# Reshaping a nanobody against a JAB1/MPN/MOV34 domain protein

The target was a JAB1/MPN/MOV34 metalloenzyme domain-containing protein, and the binder a 115-residue nanobody.

Target sequence: MRINQQLQVAIREHAEREHPSEACGVLIKTATGREYVPCRNLARTPRDQFTLHHEDLANAEDRGELLAIIHSHPDATPRPSMADRVSCELHEVPWGIVAWPGGDMEWFKPSGYTAPLLGREFSHGLLDCWGACRDWYAREAGLQLPNFERKDLWWEDADGPSLYEDNFKVAGFYQVNEPRRGDMLVFIVPSPGRPCFHPNHAAIYLGNEPALVSEDAPALGGAGPFIYHHMAGRASTRDIYGWSMANRCRLILRHKEYQP

Starting nanobody: QVQLVESGGALVQPGGSLRLSCAASGFTLSNSVARWYRQAPGKEREWVAGMNLDTGATSYEDSVKGRFTISRDDARNTVYLQMNSLKPEDTAVYYCNVLNLGQYWGQGTQVTVSS

The two are predicted to dock like this:
């Protein structure tokens, strides 16, 4: 996308003001031309993510046609992350990224990108533990599950919603006592120095059959059982399901419509 | 069979104290989250207190902070709610909830604070 120098300056000044947090905003077309509209970032981890303030976005769209979504990468390159590429597909408009400092910009647009199941970079609310499980069901089992809104770090708020406990029945799951391939395991996994009052992690139980059919995956050595999951701070992967994780399992969930 | 049994609910005067108990059978409380909820007549059930039994971390609803204390006794496989400085607005049925291979609820115990 080509933008004039006046817009480039506005975008870079916004990135500077918000540094070291991600700045975000939109490009709109009004009756008088193109305008960059700075938006507030709602993310609870704003150095690593952005979430456009819903009122700021709504107000901008009332003033003009949405042309692009723009955000900054503080102390990094303007190269889109996996989360940026997935979000761009969902928003169906071009995206711009400004690096700050430096001010280099990259532009990209929806291309049909789909993040693989393995090797995902963690992104709260998008490429996270639920997102990985939901995509596994869709791609490996042909089963479409709802995408539930979730606050970043919801498990730290003891009086807040509990994603898995509140939603598993509506999503078509029922509790069982022993896992079989295709069940979703739900865990409480505390982090050092951080509170954890709700289940905060989920995995797909693969049993002794760790293969994926929807994408090429390396053969795994060793004995199972295995799980597929995306833990915060790690790439999505298949792991051996050992006793330490089993001791942290709090729900074993089977979907009514899953056929192994 | 997994079961939670609450006890300790009573009629008490304002300013009084009670200790509620939630005894678990059929499983061990460790590596779990225990919670207390309450429901006053005509109101929705509300969260009161929670404890991560693995780390010992606790949290309380604002109106009970400093008055209520959640604790546990691993030898008795029991979670407690110590309620001090009780007020009429604390009148409710109190429920224990524990998450361990499923959600488990107790039957509830009635607390009434009245002069």

The site on the target combined loop residues around Phe197, helical residues including Glu165 and Arg248, and a strand carrying Arg250. Numbering runs sequentially along each chain, not by an antibody scheme.

All structures and effects described here came from computation, not experiment. Each candidate carried one replacement in the nanobody and was compared with its parent, the best design up to that point.

## Valine in place of Leu99

When valine in place of Leu99 was modeled, the complex was severely destabilized. This CDR3 leucine had nestled against the target's Glu165, Pro199, Arg250 and Leu251, whereas the candidate had no reliable pose. The shorter valine probably could not span those partners.

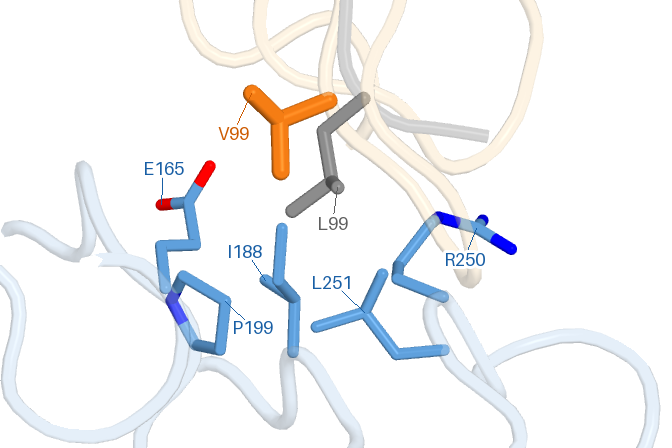
Valine in place of Leu99, overlaid on the parent's pose near target Glu165, Pro199, Arg250 and Leu251, with the old side chain gray, the new orange and the target's residues blue. Here and below, any dashes link polar atoms that lie close in one sampled model; the text counts only contacts that most of the models share.

## Asparagine in place of Gly102

The thing to know about asparagine in place of Gly102 is that it greatly weakened the predicted interaction. The CDR3 glycine had hydrogen-bonded, backbone to backbone, with the target's Arg250, and no dependable pose remained. That pairing may require glycine's small size or conformational freedom.

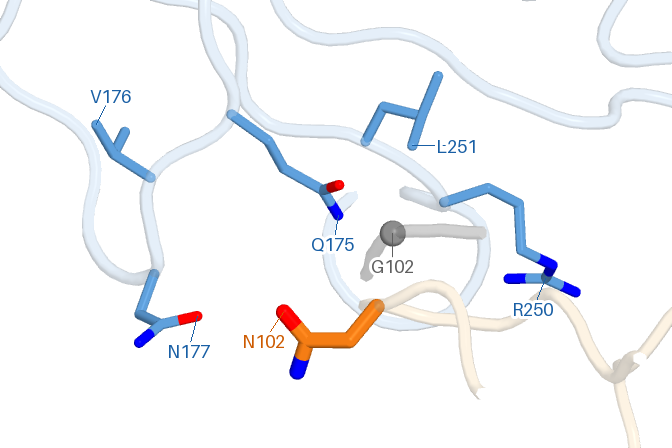
Asparagine in place of Gly102, with target Gln175, Arg250 and Leu251.

## Arginine in place of Asn31

The candidate with arginine in place of Asn31 behaved as an improved binder in the model and became the parent. This CDR1 position kept its backbone hydrogen bond to the target's Arg250, but now put a positive charge near the target's Arg248. Like charges normally repel, so these contacts do not explain the gain.

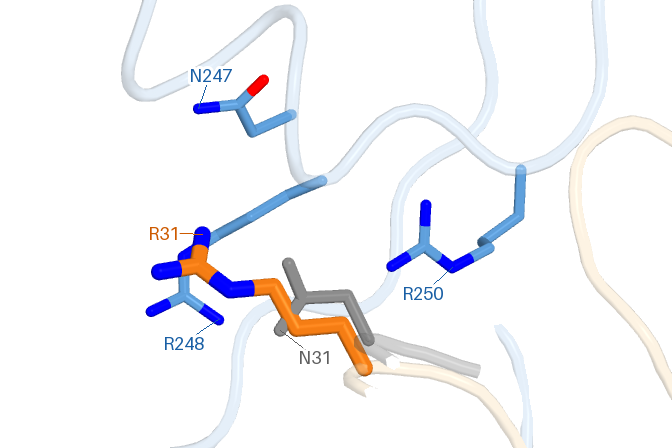
Arginine in place of Asn31, with target Asn247, Arg248 and Arg250.

## Tyrosine in place of Asp54

Computationally, the nanobody carrying tyrosine in place of Asp54 bound far less favorably than the parent. The CDR2 aspartate only grazed the target's Pro190 and Arg248 in this parent, though it had formed a salt bridge with Arg248 at the start. The candidate could not be placed reliably, perhaps because a bulky neutral ring suited this basic patch poorly.

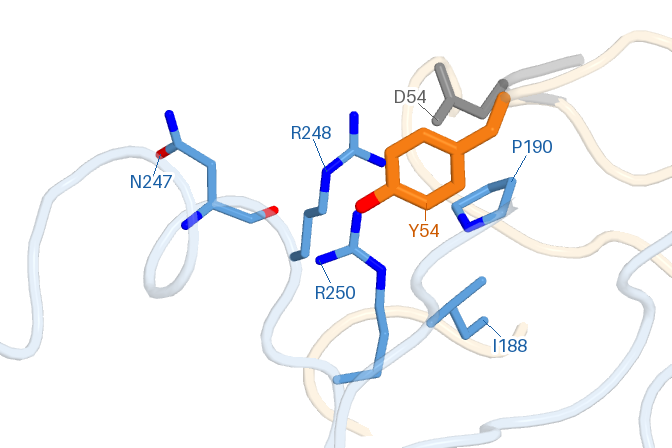
Tyrosine in place of Asp54, overlaid on the parent's pose near target Pro190 and Arg248.

## Lysine in place of Ser30

Lysine in place of Ser30 was predicted to reduce affinity relative to the parent. The CDR1 serine had brushed the target's Arg250; lysine found no lasting partner, and the nanobody's Leu101 lost its packing against Arg250. Further positive charge near that arginine may have been unwelcome.

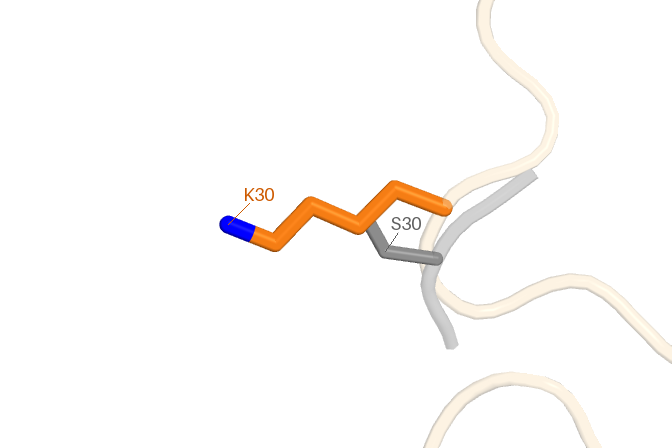
Lysine in place of Ser30, with no target residue near enough to draw.

## Tyrosine in place of Ser59

Introducing tyrosine in place of Ser59 sharply lowered the predicted affinity. The CDR2 serine had rested against the target's Phe197, and the candidate yielded no trustworthy pose. Aromatic rings can stack well, but there was probably no room for another here.

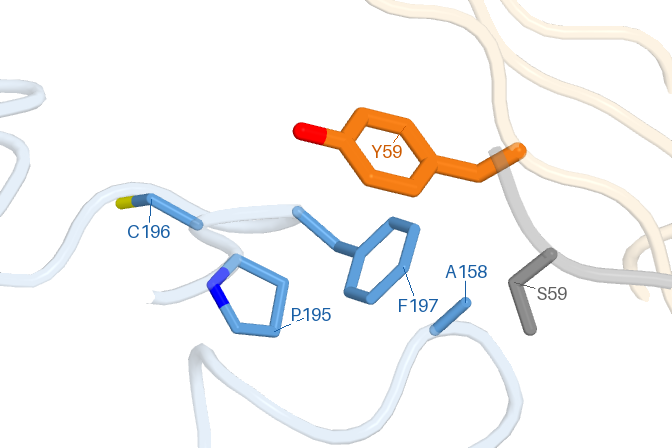
Tyrosine in place of Ser59, with target Ala158, Cys196 and Phe197.

## Aspartate in place of Gly102

When aspartate in place of Gly102 was modeled, the complex was strongly destabilized. No convincing pose replaced the one in which glycine paired with the backbone of the target's Arg250. Since neutral asparagine had fared similarly, the loss of glycine seemed a likelier cause than the charge.

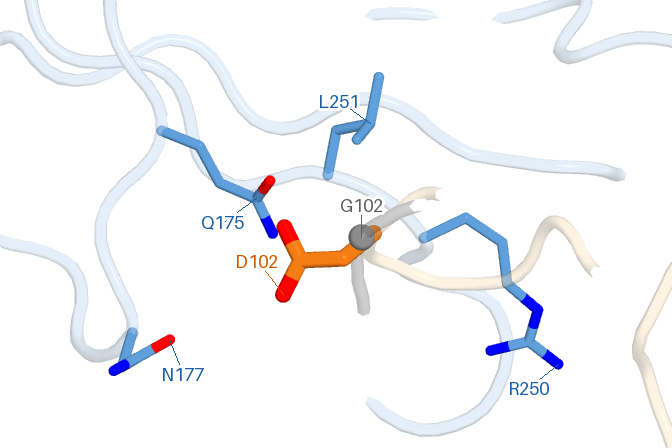
Aspartate in place of Gly102, overlaid on the parent's pose near target Gln175, Arg250 and Leu251.

## Glutamine in place of Gly50

Glutamine in place of Gly50 greatly weakened the predicted interaction. The CDR2 glycine had made only glancing contact with the target's Phe197, and the candidate's placement was uncertain. Glutamine was probably too long for the gap.

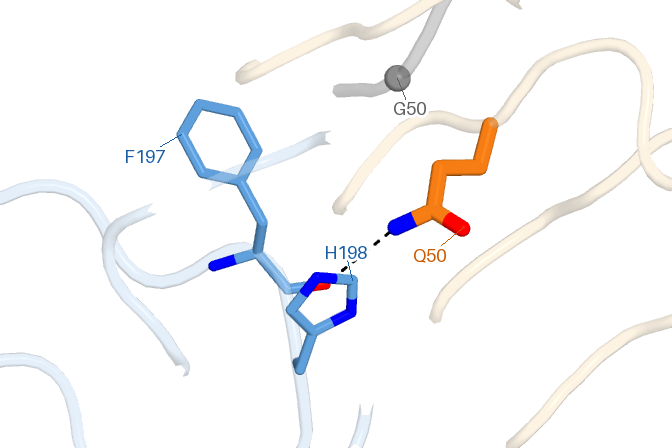
Glutamine in place of Gly50, with target Phe197 and His198.

## Tyrosine in place of Val33

The candidate with tyrosine in place of Val33 behaved as a badly compromised binder in the model. The CDR1 valine had packed against the target's Ile188 and Phe197, while tyrosine gave no reliable pose. This hydrophobic contact seemed to need a closely matched shape.

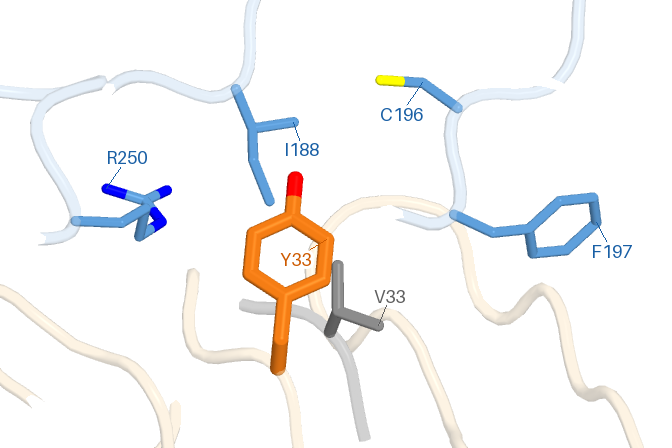
Tyrosine in place of Val33, with target Ile188 and Phe197.

## Serine in place of Gly50

Computationally, the nanobody carrying serine in place of Gly50 bound more favorably than the parent, and it was carried forward with Arg31 retained. Where glycine had scarcely reached the target's Phe197, serine packed against it. A short side chain apparently filled a space too small for glutamine.

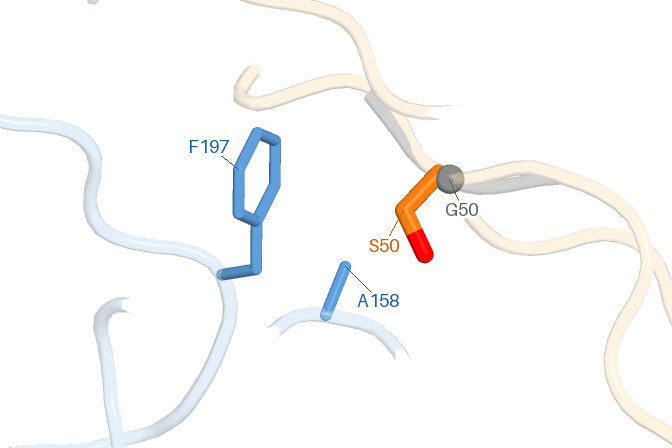
Serine in place of Gly50, with target Ala158 and Phe197.

## Serine in place of Val33

Serine in place of Val33 was predicted to reduce affinity greatly. The nanobody adopted a different pose, trading valine's packing on the target's Ile188 and Phe197 for a faint contact with its Glu92. A small polar residue presumably offered too little hydrophobic surface to hold the original arrangement.

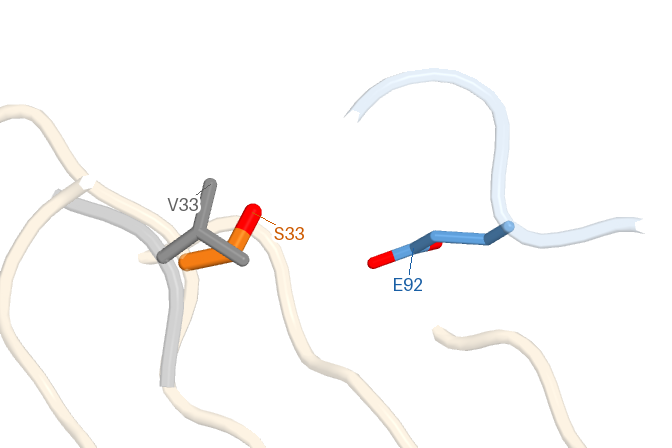
Serine in place of Val33, with the parent overlaid on the new pose near target Glu92.

## Tryptophan in place of Val33

Introducing tryptophan in place of Val33 lowered the predicted affinity steeply. Valine's fit against the target's Ile188 and Phe197 gave way to an unresolved pose. Taken with tyrosine and serine, this suggested a need for a side chain both nonpolar and compact.

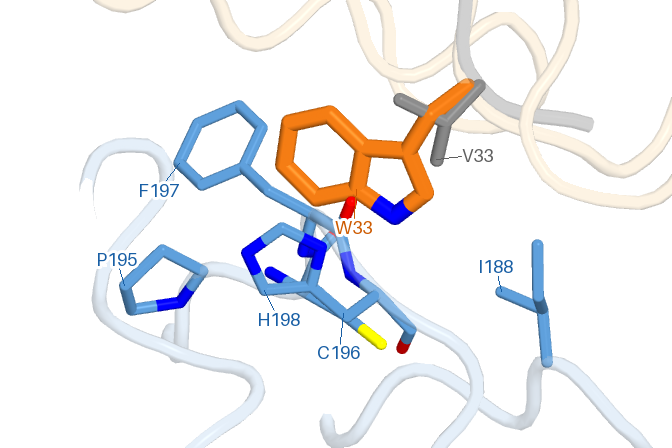
Tryptophan in place of Val33, overlaid on the parent's pose near target Ile188 and Phe197.

## Proline in place of Leu99

When proline in place of Leu99 was modeled, the complex was heavily destabilized. No credible pose preserved leucine's packing on the target's Glu165, Pro199, Arg250 and Leu251. Like valine, proline lacks leucine's reach, and it may also have distorted the CDR3 backbone.

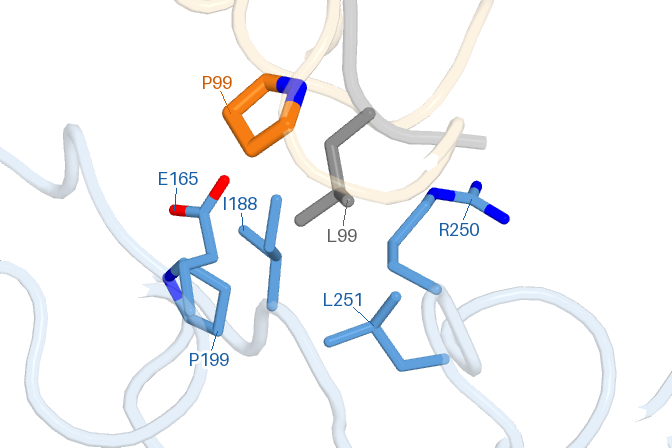
Proline in place of Leu99, overlaid on the parent's pose near target Glu165, Pro199, Arg250 and Leu251.

## Phenylalanine in place of Asn100

Phenylalanine in place of Asn100 left the predicted interaction about as it was, and the parent was kept. This CDR3 position exchanged a hydrogen bond to the target's Arg250 for packing against it, while the nanobody's Arg31 lost contact with the target's Asn247. Arginine accepts both polar and aromatic partners, so the gains and losses may have canceled.

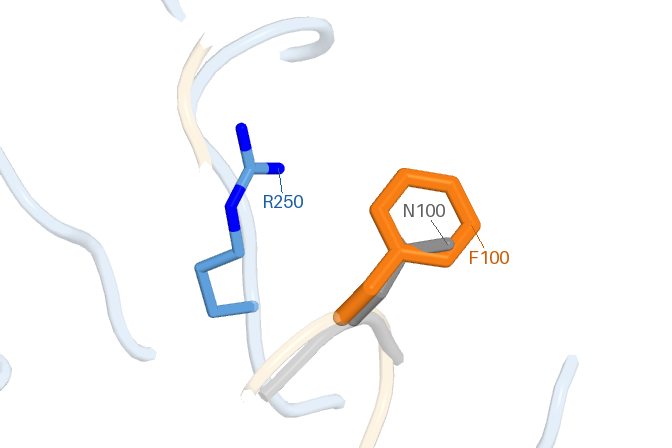
Phenylalanine in place of Asn100, with target Arg250.

## Alanine in place of Leu99

The candidate with alanine in place of Leu99 behaved as a much poorer binder in the model and had no dependable pose. A methyl group probably left most of the space among the target's Glu165, Pro199, Arg250 and Leu251 empty, consistent with the other shortened side chains here.

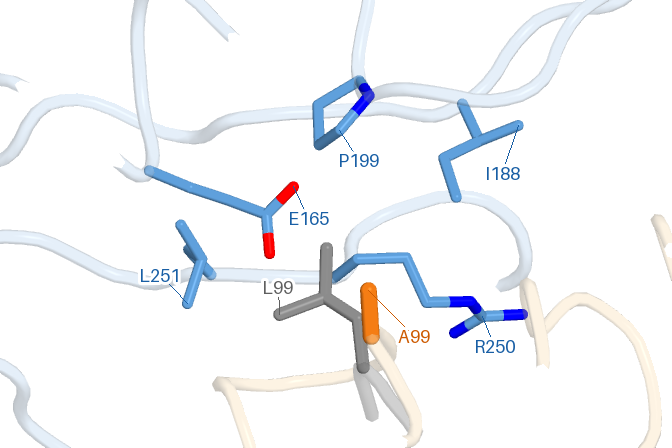
Alanine in place of Leu99, overlaid on the parent's pose near target Glu165, Pro199, Arg250 and Leu251.

## Alanine in place of Arg35

Computationally, the nanobody carrying alanine in place of Arg35 bound far less favorably than the parent. The CDR1 arginine had formed a salt bridge with the target's Glu165 and hydrogen bonds to its His198 and the backbone of Phe197. Alanine's side chain can make none of these, which likely explains why no reliable pose emerged.

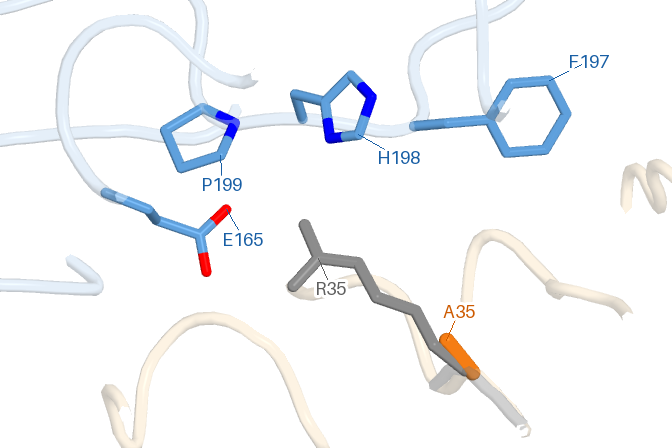
Alanine in place of Arg35, overlaid on the parent's pose near target Glu165, Phe197 and His198.

## Aspartate in place of Gln103

Aspartate in place of Gln103 was predicted to reduce affinity drastically. The CDR3 glutamine had hydrogen-bonded to the target's Glu165, and the candidate could not be positioned with confidence. Exchanging a hydrogen-bond donor for a carboxylate probably turned attraction into repulsion.

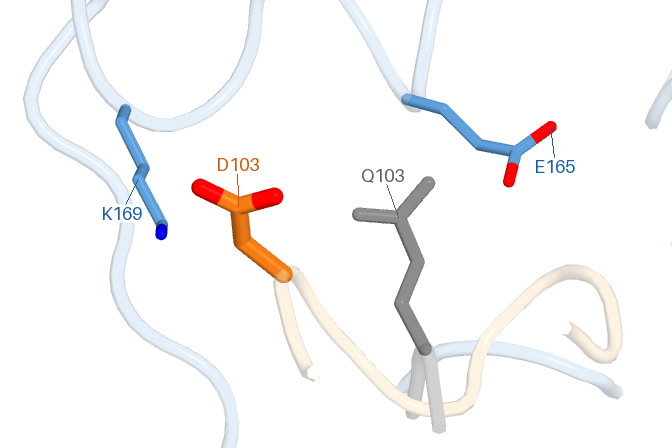
Aspartate in place of Gln103, overlaid on the parent's pose near target Glu165 and Lys169.

## The resulting design

The best design carried arginine in place of Asn31 and serine in place of Gly50. It was predicted to bind far better than the starting nanobody, with moderate confidence in the modeled interface.

Final nanobody: QVQLVESGGALVQPGGSLRLSCAASGFTLSRSVARWYRQAPGKEREWVASMNLDTGATSYEDSVKGRFTISRDDARNTVYLQMNSLKPEDTAVYYCNVLNLGQYWGQGTQVTVSS

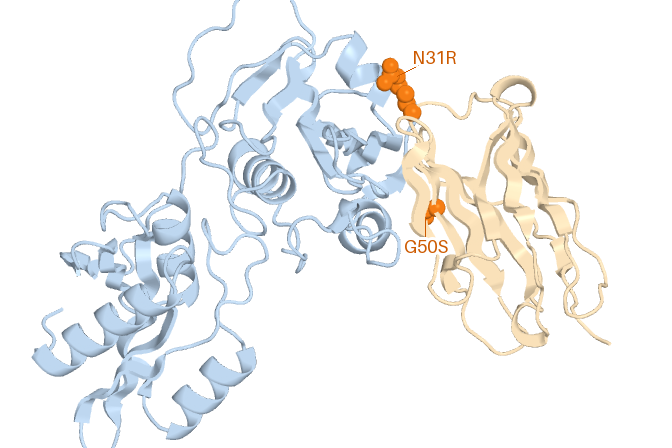
The final complex, with the target pale blue, the nanobody pale orange and the side chains that differ from the start as orange spheres.

## What this target wants

Around the target's Phe197, the predictions favored compact binder side chains: valine at position 33 and serines at 50 and 59. At its Glu165, they favored the binder's Arg35 and Gln103 as hydrogen-bond donors, with Leu99 reaching from there to Pro199 and Leu251.

Along the target's Arg250 strand, they favored keeping the binder's Gly102, which paired with that backbone alongside Leu101, while position 100 accepted asparagine or phenylalanine. Near the target's Arg248, they favored Asp54, whose salt bridge was present in the final model, and, for unclear reasons, Arg31.

The predictions argued against large side chains at binder positions 33, 50, 54 and 59, serine at 33, lysine at 30, shortening Leu99 or Arg35, replacing Gly102, and putting an acid at 103.